# A nanobody against a DUF6957 domain-containing protein

The starting design was a nanobody that lay against its target, a DUF6957 domain-containing protein from Gammaproteobacteria, mainly through aromatic side chains in CDR1 and CDR2. Every structure and binding outcome described here was computed, and is a plausible estimate rather than a measurement.

Target sequence: MNIEEFLDQTDRVFNDEGIPCDFGCSQHSIPTMIEYVKNNLSPYPYTVVSGWKWIDIDVSKEIKEDLKKYGFKPCALFARKVIDAERMRRFNSVRTTLLQGFHNNCIFLTQNTAYILCGPGKRVSINSRVFSSLMG

Starting nanobody: QVQLQESGGGLVQPGGSLRLSCAASGSIFFYFYMGWYRQAPGKQREQVATIDIFGYTEYADSVKGRFTISRDNAKNTVYLQMNSLKPEDTAVYYCNARNTRNQGRRTDSWGQGTQVTVSS

Predicted starting complex, target first:
Amino acid sequence: MNIEEFLDQTDRVFNDEGIPCDFGCSQHSIPTMIEYVKNNLSPYPYTVVSGWKWIDIDVSKEIKEDLKKYGFKPCALFARKVIDAERMRRFNSVRTTLLQGFHNNCIFLTQNTAYILCGPGKRVSINSRVFSSLMG
Amino acid sequence: QVQLQESGGGLVQPGGSLRLSCAASGSIFFYFYMGWYRQAPGKQREQVATIDIFGYTEYADSVKGRFTISRDNAKNTVYLQMNSLKPEDTAVYYCNARNTRNQGRRTDSWGQGTQVTVSS
């Protein structure tokens, strides 16, 4: 992958472009979704986010099968804004680890957090090497 | 938190080789990065090598071409093959598991370390 392709895919994550995505909940549904997390996904802390982007990570079939075996999907989330969070955060934006479960069309579960997707979002696809460089 | 146990350290002559192992008590797929770090007496701990869940690796400039990190997910084990060892490689080597590129988070897991000594 040349530097131009790398930078283009990096921009896909952080810009306003992408395929409109039908996931997410309305703002008035947030209390109900928080209760769902507390009652059904304990002990995961919740984090409510907006301006979110669903990232599909392009991986080989081999890596995809390994991820599936260990309970992961090759998907991550970037979100511009944290609306509400159960734990203290250093930044107002979020870059998640890999998806382990998706609930109620709006709860993006990772190994450490249940992210509640509020409002509209977008969906993009990037190479795994680009995603790996963005962790952190 | 996963528990990490290093092994394979020891005394070796310059130019020799060692293979370090880091056995995890649970699935290493819960951690995006696995890595090896080292600390010589009186110096700060430094990154030696990292490997992510996709298999992408990064190495310190001082070890590139001599050291190789690998992982065996079925055995929950990470390895560091160290070739062409030099006296400056002498250090305690630590295994690390984390979910961010940068170390030092509360969620990091560290092993107790294994001593590597390169001396004639």

Residues are numbered sequentially along each chain, not by an antibody convention. The binder's Phe54 occupied a largely hydrophobic pocket around target Ile57, Val59 and Phe131. Binder Phe32, Tyr33, Asp52 and Tyr56 lined the target helix spanning Ser128 to Met135, while binder Phe29 and Phe30 covered a patch around target Phe72. CDR3 contributed little. Each round mutated the best design so far, called the template.

## Round 1: F54S

F54S removed the CDR2 ring that rested against target Ile57, Val59, Ile63, Ser128 and Phe131. Predicted binding deteriorated sharply relative to the template. No reliable placement of the binder emerged, probably because a small polar side chain left the pocket unfilled.

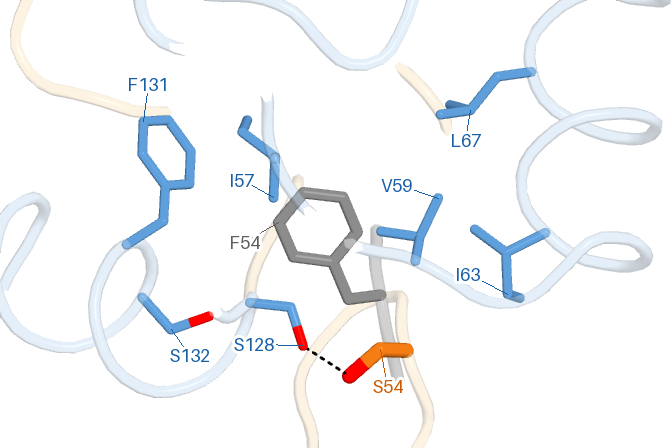
F54S, with the old side chain in gray, the new one in orange, and target residues including Ile57, Val59 and Phe131 in blue. Throughout, dashed lines are the polar contacts of just the one model drawn; a bond that most other predictions lack is treated as absent in the text.

## Round 2: F32Y

In CDR1, Phe32 lay against target Phe131, Ser132 and Met135. With F32Y in place, the modelled binder engaged the target less well than the template did. Tyrosine kept two of those partners but lost Ser132, and the backbone of binder Phe30 lost its hydrogen bond to target Gln111. The added hydroxyl may have fitted poorly against the helix.

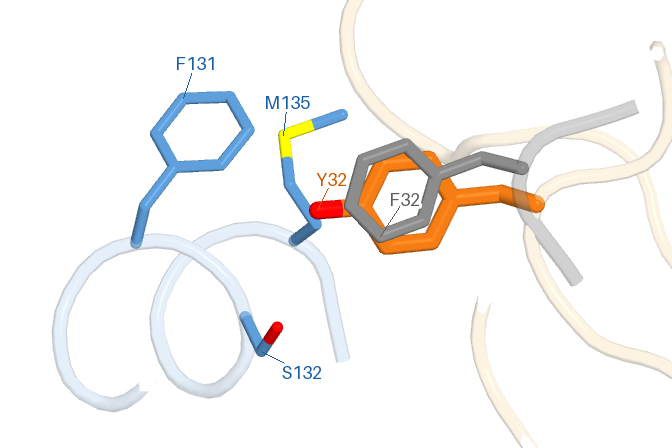
F32Y beside target Phe131, Ser132 and Met135.

## Round 3: Y56N

Y56N shortened a CDR2 residue that touched target Ser128, Arg129 and Ser132, hydrogen-bonding to Ser128 and the Arg129 backbone. The predicted consequence for complex formation was a gain, and this variant became the template.

Asn56 preserved the Ser128 bond and the packing against Arg129. That arginine now also formed a hydrogen bond with the backbone of binder Thr57 and a salt bridge with binder Glu58. Removing the ring plausibly made room for this polar network, outweighing contacts lost by binder Phe29, Phe30 and Phe54. Binder Thr100 also reached target Met135.

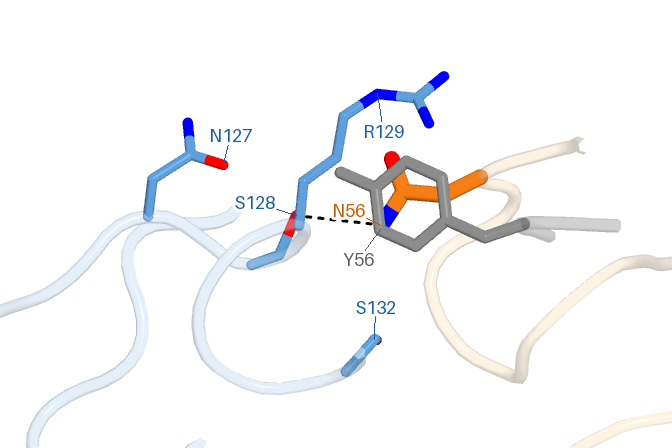
Y56N beside target Ser128, Arg129 and Ser132.

## Round 4: Y33P and F54L

Y33P replaced a CDR1 residue hydrogen-bonded to the backbone of target Ser132, and F54L reduced the pocket residue. Taken together, they appeared to disfavor predicted binding. Pro33 made no lasting contact, Leu54 retained only target Ser128 and Phe131, and binder Phe29 left its patch. Proline may have distorted CDR1, although this round alone could not separate the mutations.

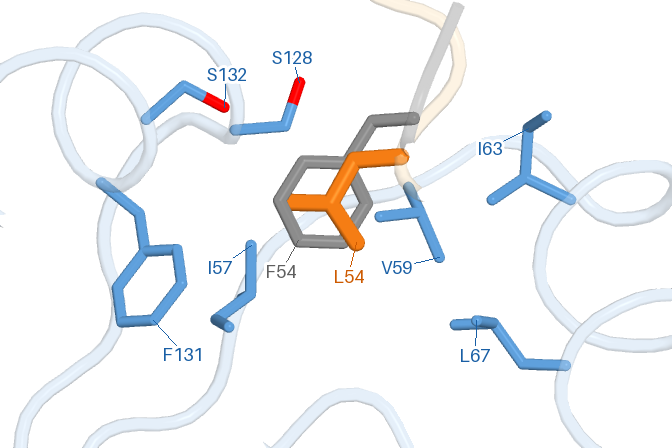
F54L among target Ile57, Val59, Ser128 and Phe131.

## Round 5: F32R

F32R put a charge in place of the ring lying on target Phe131, Ser132 and Met135. Were it adopted, the target was expected to be held more weakly. Arg32 only grazed Phe131, and binder Ile53 and Thr100 lost their packing on target Leu98 and Met135, respectively. As with tyrosine, added polarity seemed ill suited to this mostly nonpolar surface.

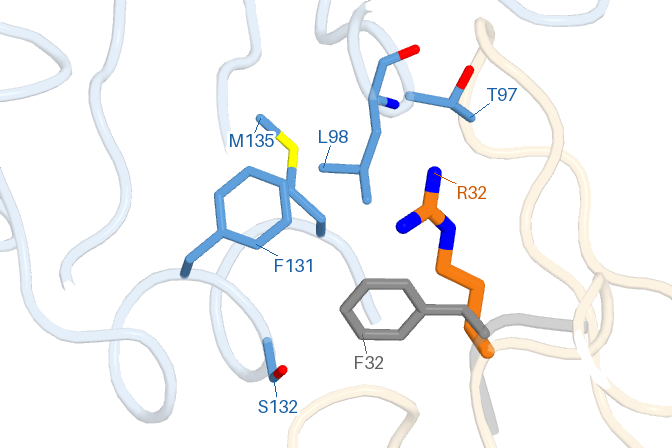
F32R near target Leu98, Phe131 and Met135.

## Round 6: F29Y and F54Y

F29Y added a hydroxyl to the CDR1 ring touching target Leu67, Tyr70 and Phe72, and F54Y did the same in the pocket. Computed binding fell far below that of the template. The complex had no dependable geometry to inspect. Burying a hydroxyl without a partner is costly, and either site could have paid that price.

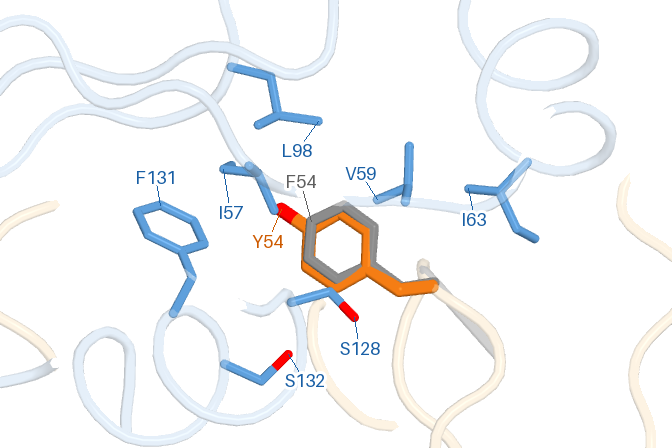
F54Y among target Ile57, Val59, Leu98 and Phe131.

## Round 7: F54L

F54L now stood alone, replacing the ring that contacted target Ile57, Val59, Leu98, Ser128 and Phe131. With it in place, the target was predicted to be engaged about as well as by the template, which was retained.

Leu54 reached only Ser128 and Phe131, but binder Asn56 gained hydrogen bonds to target Ser132 and the Ser128 backbone, perhaps in compensation. A smaller hydrophobe thus seemed tolerable, which implicated Y33P in the loss of round 4.

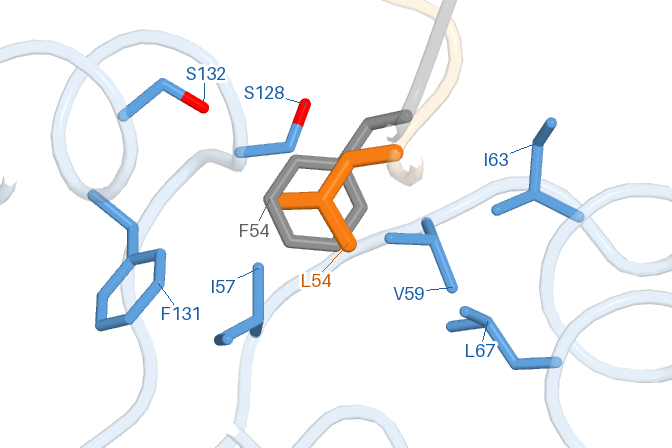
F54L with target Ile57, Val59, Ser128, Phe131 and Ser132.

## Round 8: Q103R and G104L

Q103R and G104L enlarged CDR3 residues that merely brushed target Arg89 and Phe91, respectively. Their computed effect on complex formation was a loss. Arg103 scarcely met target Arg95, Leu104 made little of Phe91, and binder Thr100 left target Met135. Positive charge near target arginines, or the loss of glycine's flexibility, could have been responsible.

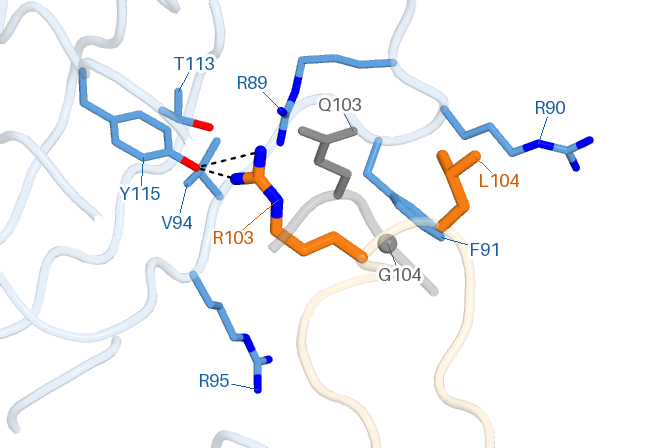
Q103R and G104L near target Arg89, Phe91 and Arg95.

## Round 9: F32P and N56V

F32P removed the CDR1 ring from target Phe131, Ser132 and Met135, while N56V removed the CDR2 amide beside target Ser128 and Arg129. As a pair, they appeared to disfavor modelled binding severely. The binder could not be positioned with confidence. Proline restricts the backbone and valine's side chain cannot hydrogen-bond, so both holds on the helix may have failed.

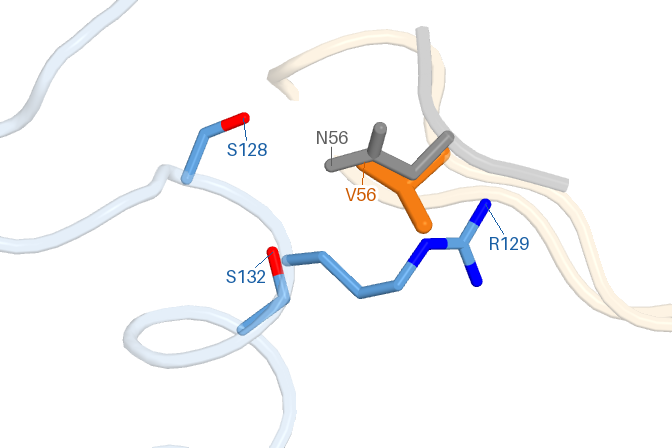
N56V beside target Ser128, Arg129 and Ser132.

## Round 10: R98S and Q103A

R98S and Q103A trimmed CDR3 side chains in marginal contact with target Gly136 and Arg89, respectively. Had they been adopted, the predicted hold on the target would have been about equally tight, so the template stayed.

Neither new residue made a persistent contact, suggesting that little had been removed. The binder shifted, losing its salt bridge to target Arg129 while the backbones of framework Asn73 and Ala74 gained hydrogen bonds to target Tyr70.

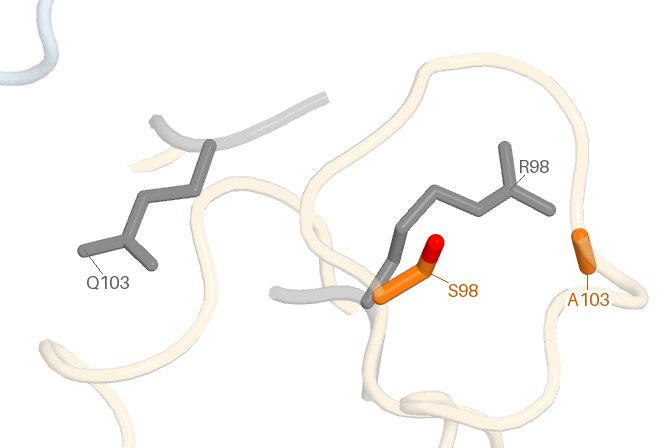
R98S and Q103A, with the old binder superimposed on the new pose and no target residue near enough to draw.

## Round 11: F30Y and F54W

F30Y altered the CDR1 ring on target Phe72 and Gln111, and F54W enlarged the pocket residue. Predicted binding deteriorated relative to the template.

Tyr30 kept the same partners, and Trp54 added target Ile63, Leu67 and a hydrogen bond to Ser132. However, binder Ile53 lost target Leu98, and binder Thr57 lost its bond to target Arg129. The indole may have gained its contacts at its neighbors' expense, though a cost from Tyr30 could not be excluded.

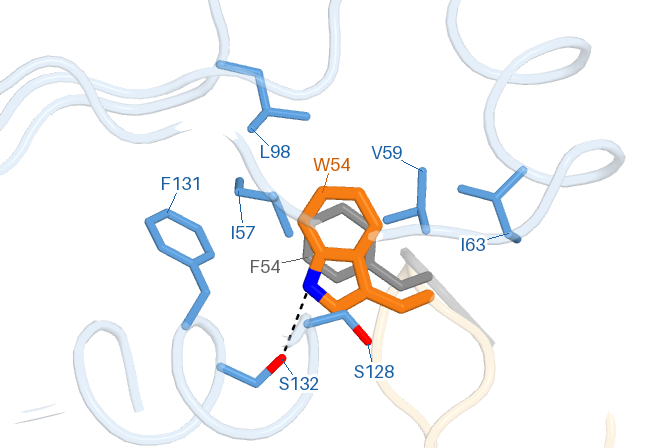
F54W among target Ile57, Ile63, Leu98, Phe131 and Ser132.

## Round 12: F29R and N56S

Binder Phe29 rested on target Leu67, Tyr70 and Phe72, and binder Asn56 bonded to target Ser128. With F29R and N56S in place, modelled engagement was far worse than with the template.

Arg29 lost Leu67. Ser56 bonded to target Arg129 instead of Ser128, and binder Thr57 released that arginine. Charge on a hydrophobic patch and a disturbed polar network were both plausible causes.

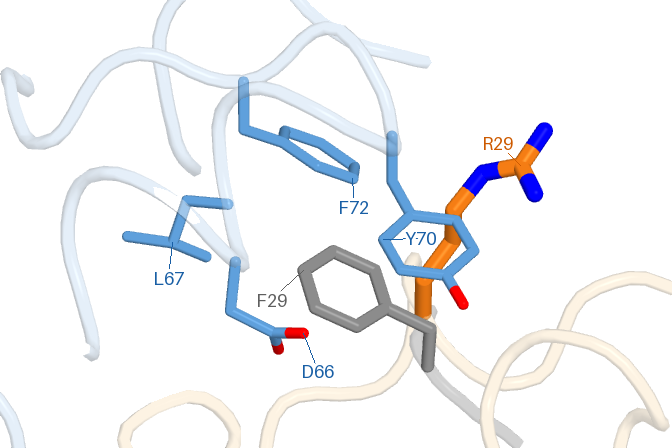
F29R beside target Asp66, Leu67, Tyr70 and Phe72.

## Round 13: F30P and Q103N

F30P removed the ring on target Phe72 and Gln111, and Q103N shortened the CDR3 amide that skimmed target Arg89. The predicted result for complex formation was a gain, and both mutations entered the template.

Pro30 hardly touched Gln111. Asn103, however, settled against target Phe91 and Val94 and hydrogen-bonded to the backbones of Ser93 and Arg95, with its own main chain also pairing with Arg95. Binder Asn102 joined it on Val94. This anchoring of CDR3 was a likely source of the gain, but neither mutation was tested alone.

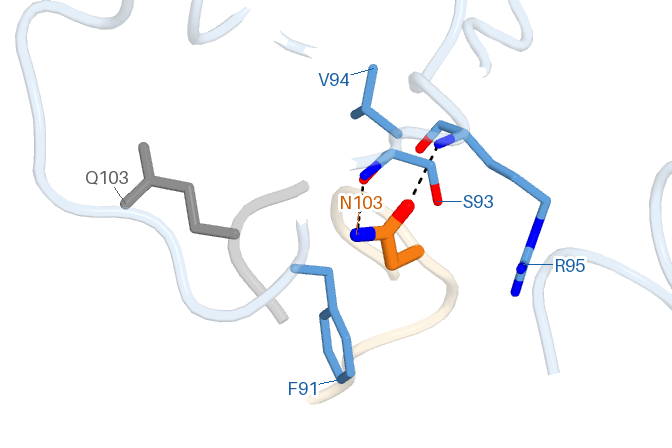
Q103N beside target Phe91, Ser93, Val94 and Arg95, with the old binder superimposed on the new pose.

## Round 14: F32S and N103D

F32S stripped the ring from target Phe131, Ser132 and Met135, and N103D charged the residue bonded to target Ser93 and Arg95. Together they appeared unfavorable for computed binding.

Ser32 only brushed Met135, and Asp103 kept just target Phe91. Aspartate lacks the amide hydrogens that can donate to backbone carbonyls, which may explain the vanished bonds. Lost packing at binder position 32 could also have contributed.

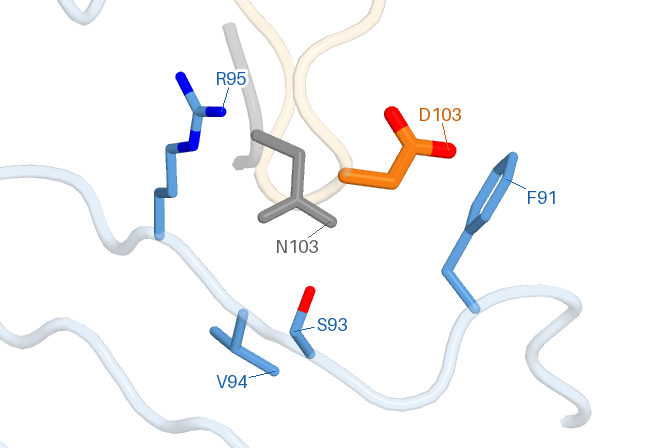
N103D beside target Phe91, Ser93, Val94 and Arg95.

## Round 15: F29V and R101Y

F29V shrank the CDR1 residue on target Leu67, Tyr70 and Phe72, while R101Y replaced a CDR3 residue loosely touching target Thr97 and Met135. With both adopted, the target was expected to be held more tightly, and the pair was carried forward.

Val29 kept only Phe72, but binder Ile53 took up Leu67, and binder Pro30 and Ala74 engaged Tyr70. The smaller hydrophobe may have let its neighbors approach. Tyr101 made only glancing contacts, which did not reveal its share, and contacts elsewhere with target Tyr115 and Gly136 were lost.

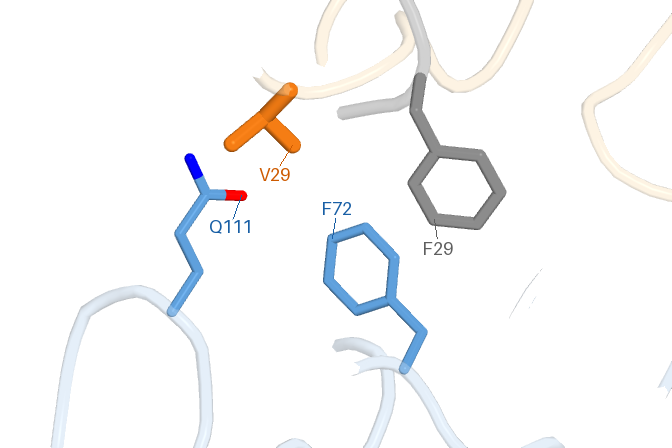
F29V near target Phe72 and Gln111, with the old binder superimposed on the new pose.

## The design with F29V, F30P, Y56N, R101Y and Q103N

The variant from round 15 was the best overall, with a confidently modelled interface and far better predicted binding than the start.

Final sequence: QVQLQESGGGLVQPGGSLRLSCAASGSIVPYFYMGWYRQAPGKQREQVATIDIFGNTEYADSVKGRFTISRDNAKNTVYLQMNSLKPEDTAVYYCNARNTYNNGRRTDSWGQGTQVTVSS

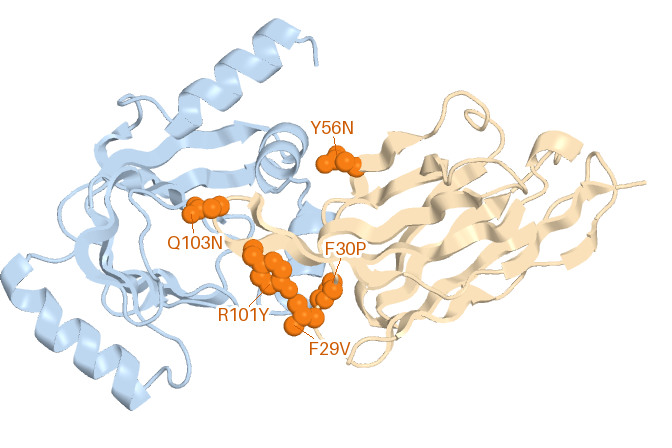
The whole final complex, with the target in pale blue, the binder in pale orange, and side chains that differ from the start as orange spheres.

## What the target asked of a binder

The predictions favored a nonpolar core, with binder Phe32 against target Phe131 and Met135, and phenylalanine or leucine at binder position 54. Around it they favored well-placed polar groups: binder Tyr33 and Asp52 at target Ser132, binder Asn56, Thr57 and Glu58 around target Ser128 and Arg129, and binder Asn103 along the target backbone from Ser93 to Arg95. Binder positions 29 and 30 did not require rings, since valine and proline served alongside their companion mutations.

The predictions argued most directly against serine at binder position 54 and tyrosine or arginine at 32, and by comparison against proline at 33. Tyrosine or tryptophan at 54, tyrosine or arginine at 29, valine or serine at 56, and charge at 103 were also suspect, although each was seen only in a paired mutation.